Side-chain replacements in a minibinder against a HEPN domain protein

The target is a HEPN domain-containing protein from Cyanophyceae.

Target sequence: MNEYKKLLSLSLEELEIAALLLDREHYRTCLSRSYYSIYYATQALLLSQNLYASTHKGTIRLFGQHFVKTGQFSSEWAKILSDAYELRQLSDYDADFTGTFAEAKKSLEQAKAFVAEVEKLLNAQ

Starting binder sequence: MLEIIRALIRSASYQFGLNVRYLAFKMEELREDAPNMSLGELADEVEEIAEEYEEIVRDFRGQLREIREAVEEAEEEEAQ

Modelled complex:
Amino acid sequence: MNEYKKLLSLSLEELEIAALLLDREHYRTCLSRSYYSIYYATQALLLSQNLYASTHKGTIRLFGQHFVKTGQFSSEWAKILSDAYELRQLSDYDADFTGTFAEAKKSLEQAKAFVAEVEKLLNAQ
Amino acid sequence: MLEIIRALIRSASYQFGLNVRYLAFKMEELREDAPNMSLGELADEVEEIAEEYEEIVRDFRGQLREIREAVEEAEEEEAQ
């Protein structure tokens, strides 16, 4: 099934775009793209095991159930995913939210680490 | 900016298409399972599908807003 490989490819593209946005000082959008990178990587993991949720909260729940409780990912990664979702929610609902360099940089670094961990697991299979 | 705009469009397009396909799959499963479901189970599943539809649309609108903002910035840069 090539669907999960396509999601992983989009995840990697989102990281590249987030880095460009950080350099252009577009912190709000950098946070959004960092989240989508994590989200697509999580969807890739789920699809690799024939699981899918069409909602963000459903995706987070399935990740916890199938990858954290099983020990394949520590709970730190679940927190990274859920925190990234909360930041994306804030950016969607608060028109005055722009984010800071520190927030955007941290989010991008966490997204890179998350995606690298996903790649490692998928490539070991 | 054009590189960024194109990437945002690809992301929004792919995500929306995938989510709509999965929601359609859930509806087909409901159609197949309905003869063996209680009325309470049917009501719960219909409500779940409706809530998922609304989230898909809300997320898509948010992504389109990001694209619109990126296009507006690119237009401002060209006007400078």

All structures and binding outcomes described here are computed predictions, and none has been measured.

1. I4M is disfavored by the calculation, so the starting design remains the current lead. Ile4, on the binder's first helix, lies against the target's Ile17, Leu20 and Leu21. Methionine keeps Ile17 and Leu21 but loses Leu20, suggesting that a branched side chain fits this hydrophobic patch better than a flexible one.

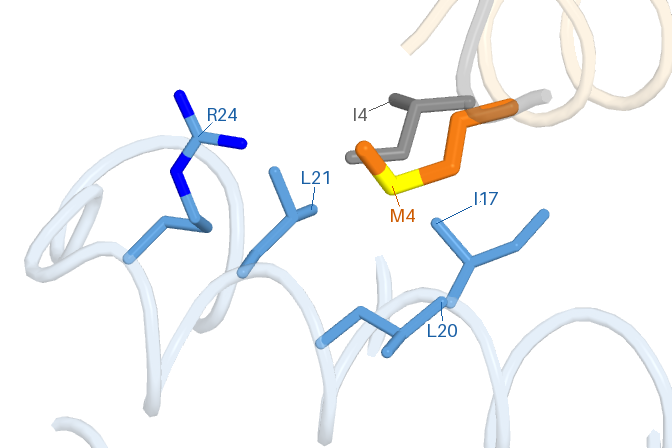
I4M near target Ile17, Leu20, Leu21 and Arg24, with the old side chain gray, the new one orange and target residues blue. Dashes in these pictures mark polar contacts in a single prediction; a bond that most other predictions lack is treated as absent in the text.

2. The N19W mutant is predicted to bind more weakly. Asn19, on the first helix, hydrogen bonds to target Tyr52 and touches Ser54. Tryptophan lies against target Gln43, Ala53 and Ser54 but gives up the hydrogen bond, and binder Leu18 also loses Tyr52. The large ring probably disturbs the fit around that tyrosine.

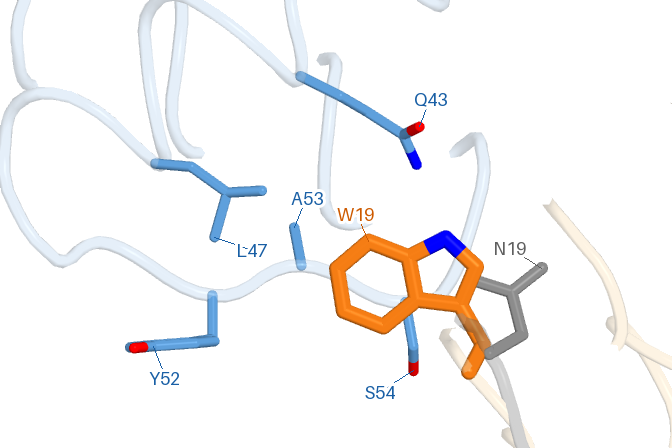
N19W with target Gln43, Tyr52, Ala53 and Ser54.

3. E66Y lowers predicted affinity. Glu66, on the binder's second helix, hydrogen bonds to target Ser32 and forms a salt bridge with Arg33, although it sits near the like-charged Asp92. Tyrosine touches more of the target and bonds to the backbone of its Ser91 and Asp92. That apparently does not repay the loss of the glutamate's polar interactions and of the salt bridge from binder Arg65 to target Asp92.

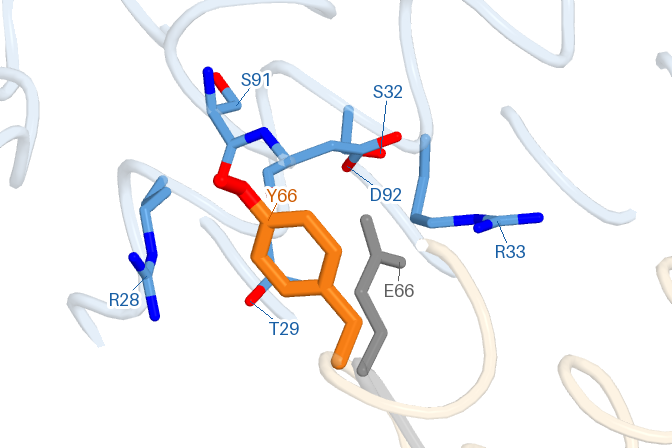
E66Y with target Ser32, Arg33, Ser91 and Asp92.

4. S11R is predicted to be strongly deleterious. Ser11, on the first helix, hydrogen bonds to target Glu14, Arg33 and Tyr40. Arginine trades this network for salt bridges to target Glu13 and Glu14. The charges are complementary, but the side chain may be too long for the site, and it no longer engages Tyr40.

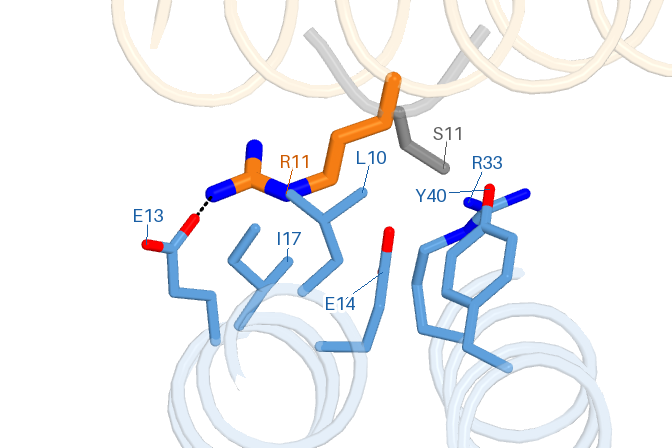
S11R with target Glu13, Glu14, Arg33 and Tyr40.

5. For L8H, predicted affinity is lower. Leu8, on the first helix, rests against target Arg33. Histidine keeps that contact and adds a hydrogen bond, while binder Ser11 loses its own bond to the same arginine. An arginine has a sizeable aliphatic stem, and a nonpolar neighbor may suit it better here.

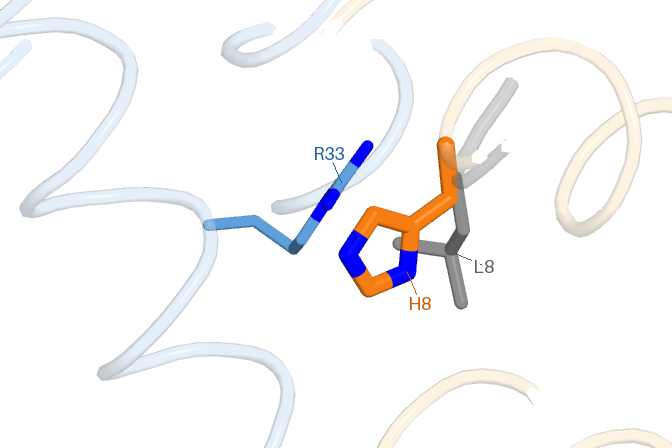
L8H beside target Arg33.

6. A70L is favored by the calculation and becomes the current lead. Ala70, on the second helix, makes no lasting contact with the target, whereas leucine reaches its Leu21, His26 and Thr29. The first helix adjusts too: binder Leu8 takes over target Ile17 from binder Ala7, and Ser11 gains contact with target Leu10 while losing its bond to Arg33. The likely benefit is burial of surface that alanine is too short to cover.

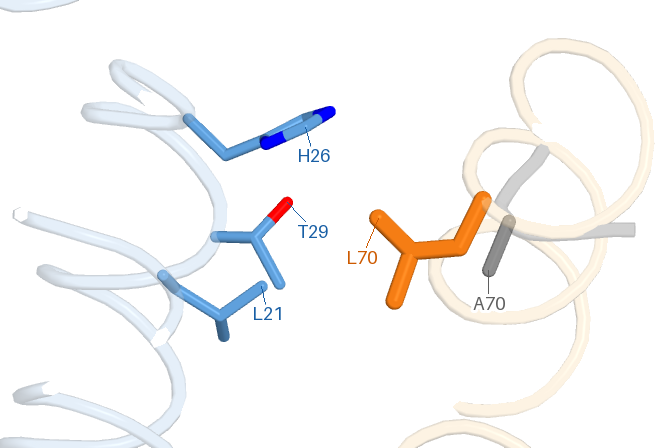
A70L with target Leu21, His26 and Thr29.

7. F25M, made with Leu70 in place, is predicted to be neutral and is not kept. Neither phenylalanine nor methionine at this first-helix position engages the target consistently, so there is little to gain or lose.

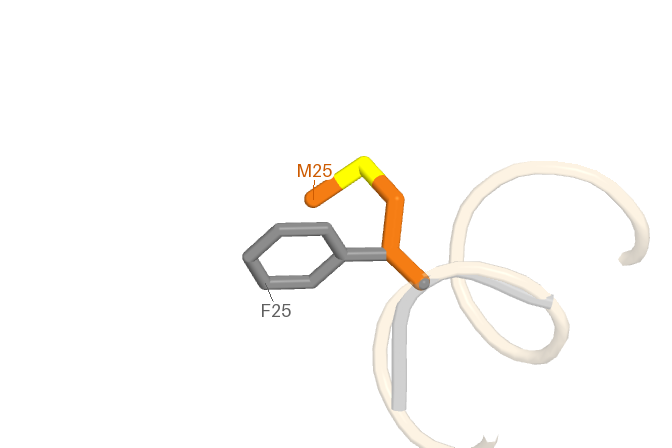
F25M, with no target residue close enough to draw.

8. F25E leaves predicted affinity about the same, and the current lead stands. Glutamate also stays clear of the target. The salt bridge between binder Arg65 and target Asp92 disappears in this mutant, which suggests that this pair contributes little by itself.

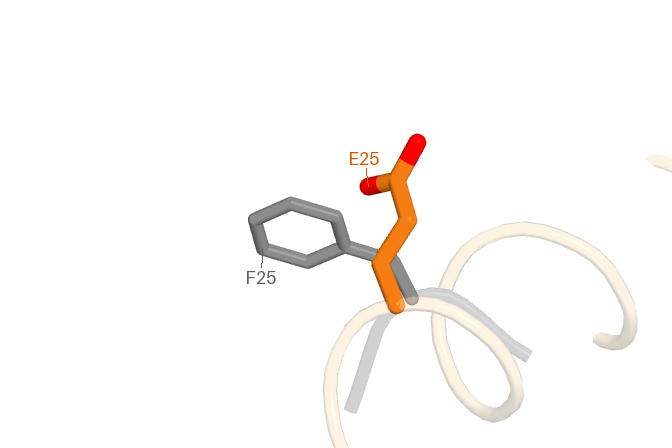
F25E, with no target residue within drawing range.

9. The calculation disfavors E55W. Glu55, on the second helix, leans on target Thr55, and tryptophan does the same without finding another partner. Elsewhere, first-helix contacts shuffle and binder Gln63 loses its hydrogen bond to target Arg33. The extra bulk seems to buy nothing, though the local contacts do not explain the penalty.

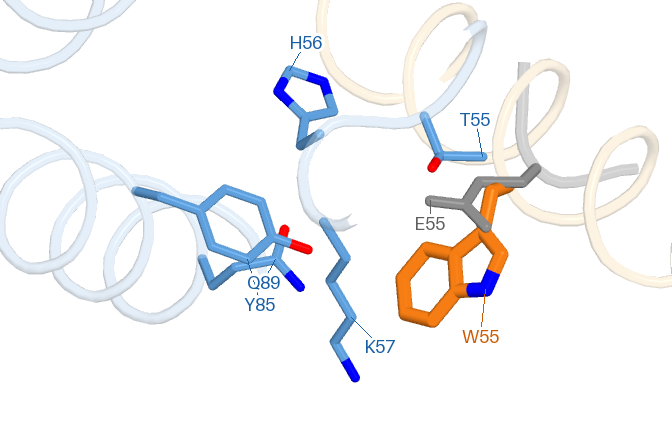
E55W with target Thr55, His56, Lys57, Tyr85 and Gln89.

10. E55N is predicted to be deleterious. The shorter asparagine only grazes target Thr55, while binder Gln15 gains a hydrogen bond to target Tyr52. Both replacements of Glu55 remove a negative charge, so electrostatics may matter, although the glutamate has no modelled salt bridge.

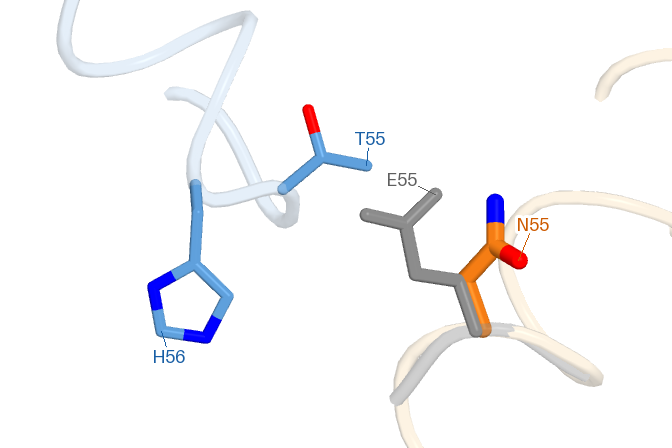
E55N with target Thr55 and His56.

11. The Q63Y mutant is predicted to bind much more weakly. In the current lead, Gln63 on the second helix hydrogen bonds to target Arg33 and lies against Tyr36. Tyrosine keeps both partners and also bonds to target Glu14, but binder Ser11 loses its bond to Glu14 and its contacts with target Leu10 and Tyr40. The ring appears to intrude on a site the first helix already uses.

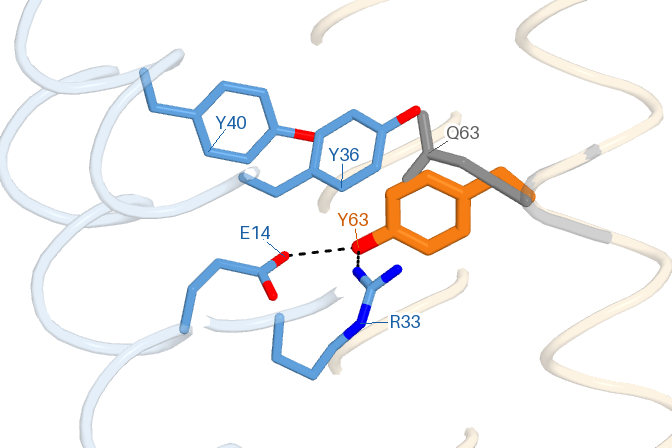
Q63Y with target Glu14, Arg33, Tyr36 and Tyr40.

12. With L8K, predicted affinity is far lower. Binder Leu8 now touches both Ile17 and Arg33 of the target. Lysine loses Ile17 and puts a positive charge beside the arginine. Repulsion added to lost hydrophobic contact would account for a larger penalty than histidine incurs.

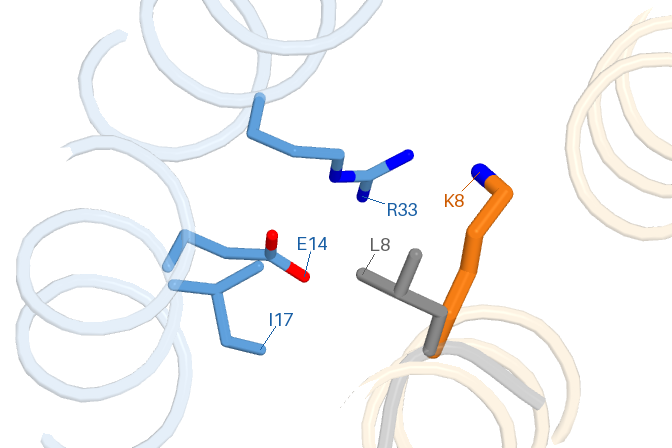
L8K with target Glu14, Ile17 and Arg33.

13. Y22N is disfavored by the calculation. Tyr22, on the first helix, covers Tyr52 and Ser54 in a target loop, while asparagine reaches only Tyr52. Binder Leu18 and Asn19 also lose their hold on Tyr52, so the aromatic ring probably helps seat its neighbors on the loop.

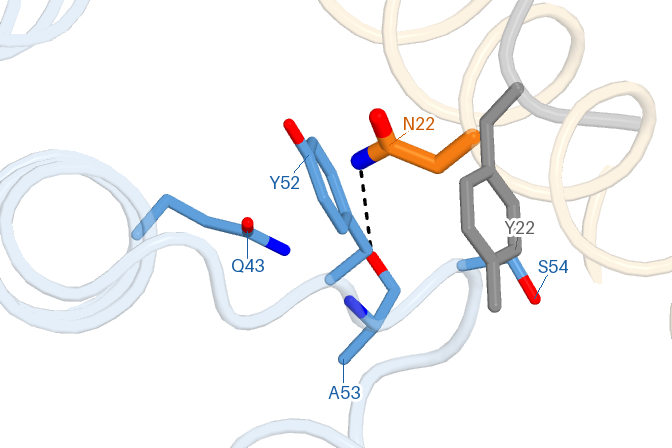
Y22N with target Gln43, Tyr52, Ala53 and Ser54.

14. S11H is predicted to be beneficial, and it joins A70L in the current lead. Binder Ser11 touches target Leu10 and Tyr40 and hydrogen bonds to Glu14. Histidine preserves all of this, adds a hydrogen bond to target Glu13 and lies against both glutamates. Its compact ring seems able to serve the acidic pair while staying on Tyr40, which arginine does not manage.

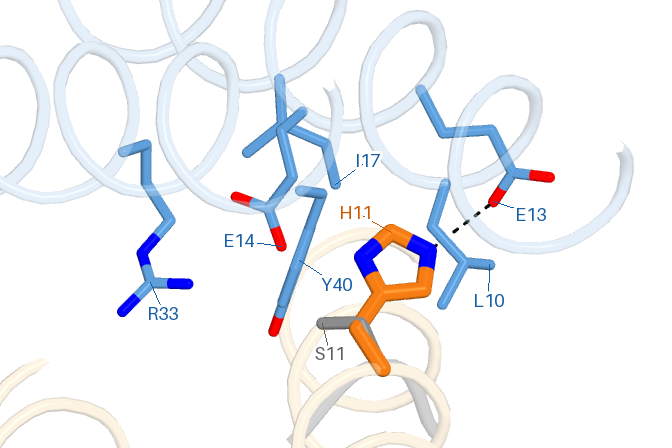
S11H with target Leu10, Glu13, Glu14 and Tyr40.

15. N19Q makes no appreciable difference to predicted affinity and is not carried forward. Glutamine exchanges the hydrogen bond to target Tyr52 for one to the backbone of Ser54, and binder Gln15 swaps a bond to target Gln43 for one to Tyr40. The trades appear even, with either amide finding a partner on the loop.

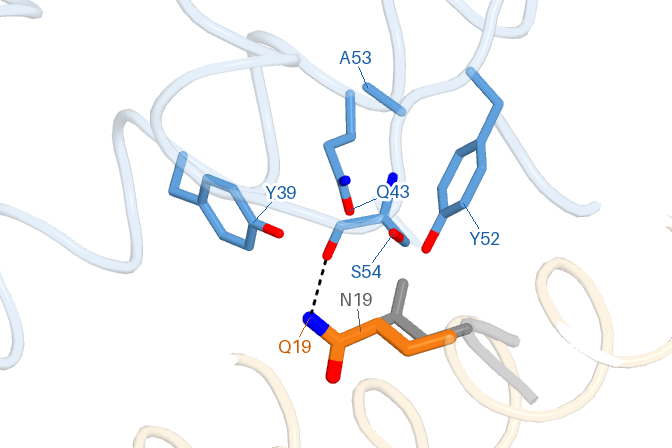
N19Q with target Tyr39, Gln43, Tyr52 and Ser54.

16. The H11Q mutant is predicted to bind more weakly. Glutamine still touches target Glu13 and Glu14 and bonds to Glu13, but it lacks the histidine's bond to Glu14 and its contacts with Leu10 and Tyr40. This supports the inference that binder position 11 needs nonpolar contact as well as hydrogen bonding.

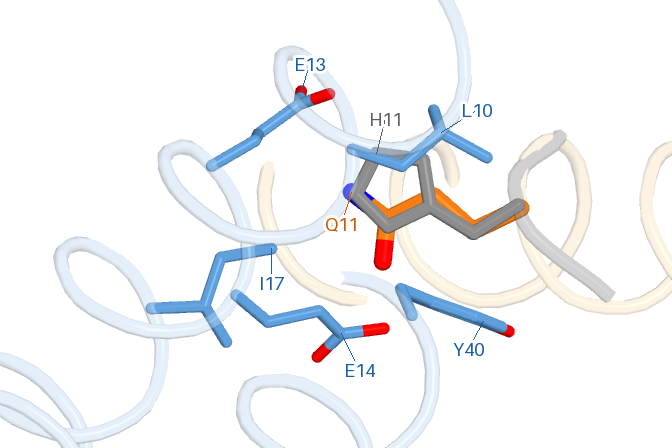
H11Q with target Leu10, Glu13, Glu14 and Tyr40.

17. Q63N is predicted to be neutral, so the binder keeps Gln63. Asparagine retains the hydrogen bond to target Arg33 and the contact with Tyr36, to which it now also bonds. Unlike tyrosine, the smaller amide leaves binder position 11 undisturbed, but its added bond brings no evident gain.

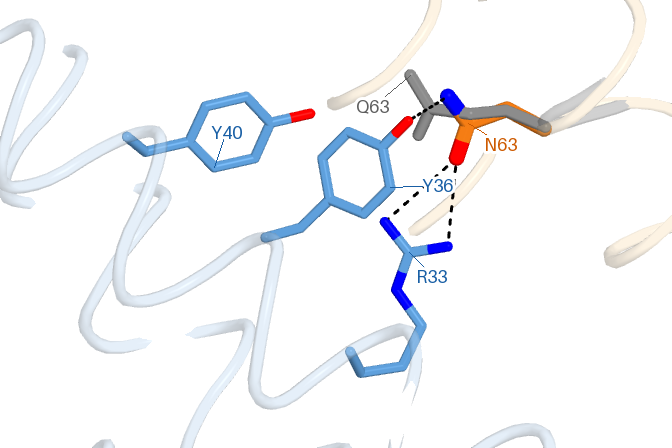
Q63N with target Arg33, Tyr36 and Tyr40.

18. E66I is predicted to be deleterious. Binder Glu66 touches target Thr29, bonds to Ser32 and pairs with Arg33, whereas isoleucine meets only Asp92. Binder Leu70 also loses target Thr29. As with tyrosine, removing the carboxylate probably costs more than the new contacts return, even with a salt bridge gained between binder Glu69 and target Arg28.

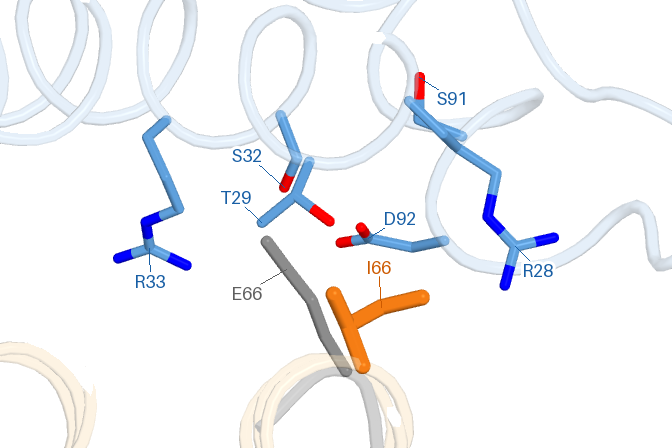
E66I with target Arg28, Thr29, Ser32, Arg33 and Asp92.

The best design overall is A70L+S11H, which is predicted to bind much more tightly than the starting design and has a confidently modelled interface.

Final binder sequence: MLEIIRALIRHASYQFGLNVRYLAFKMEELREDAPNMSLGELADEVEEIAEEYEEIVRDFRGQLREIRELVEEAEEEEAQ

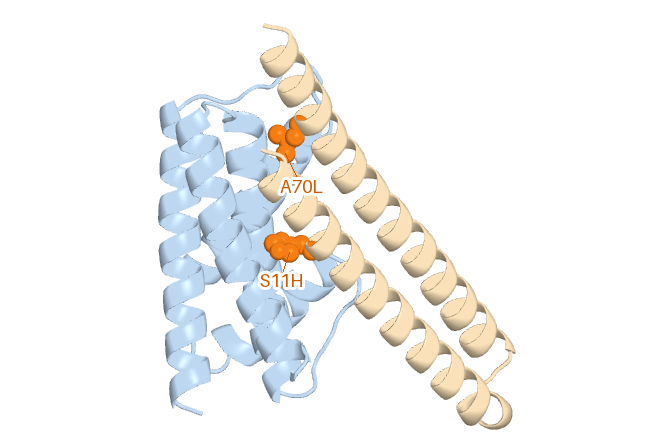
The final complex, with the target pale blue, the binder pale orange and the A70L+S11H side chains as orange spheres.

The predictions favor a binder that lays two helices on this target, mixing hydrophobic contacts with closely fitted polar groups. On the first helix, they favor branched aliphatic residues at positions 4 and 8, facing target Leu20, Ile17 and Arg33. Histidine is preferred at 11, where it spans target Leu10, Glu13, Glu14 and Tyr40. An amide at 19 and tyrosine at 22 suit the target loop around Tyr52 and Ser54.

On the second helix, they favor glutamate at 55 beside target Thr55, an amide at 63 and glutamate at 66 to engage target Arg33, and leucine at 70 against target Thr29. Binder Tyr14 and Leu18 add nonpolar contact, and Arg10, Arg21 and Asp59 pair with target Glu13, Glu3 and Arg88 respectively, though no mutant tests these positions. Binder position 25 lies off the interface and tolerates both replacements tried.

The changes to avoid in the binder, by these predictions, are above all a positive charge at 8, arginine at 11 and a large ring at 63. More generally, added contacts tend not to help when they displace polar interactions that are already well placed.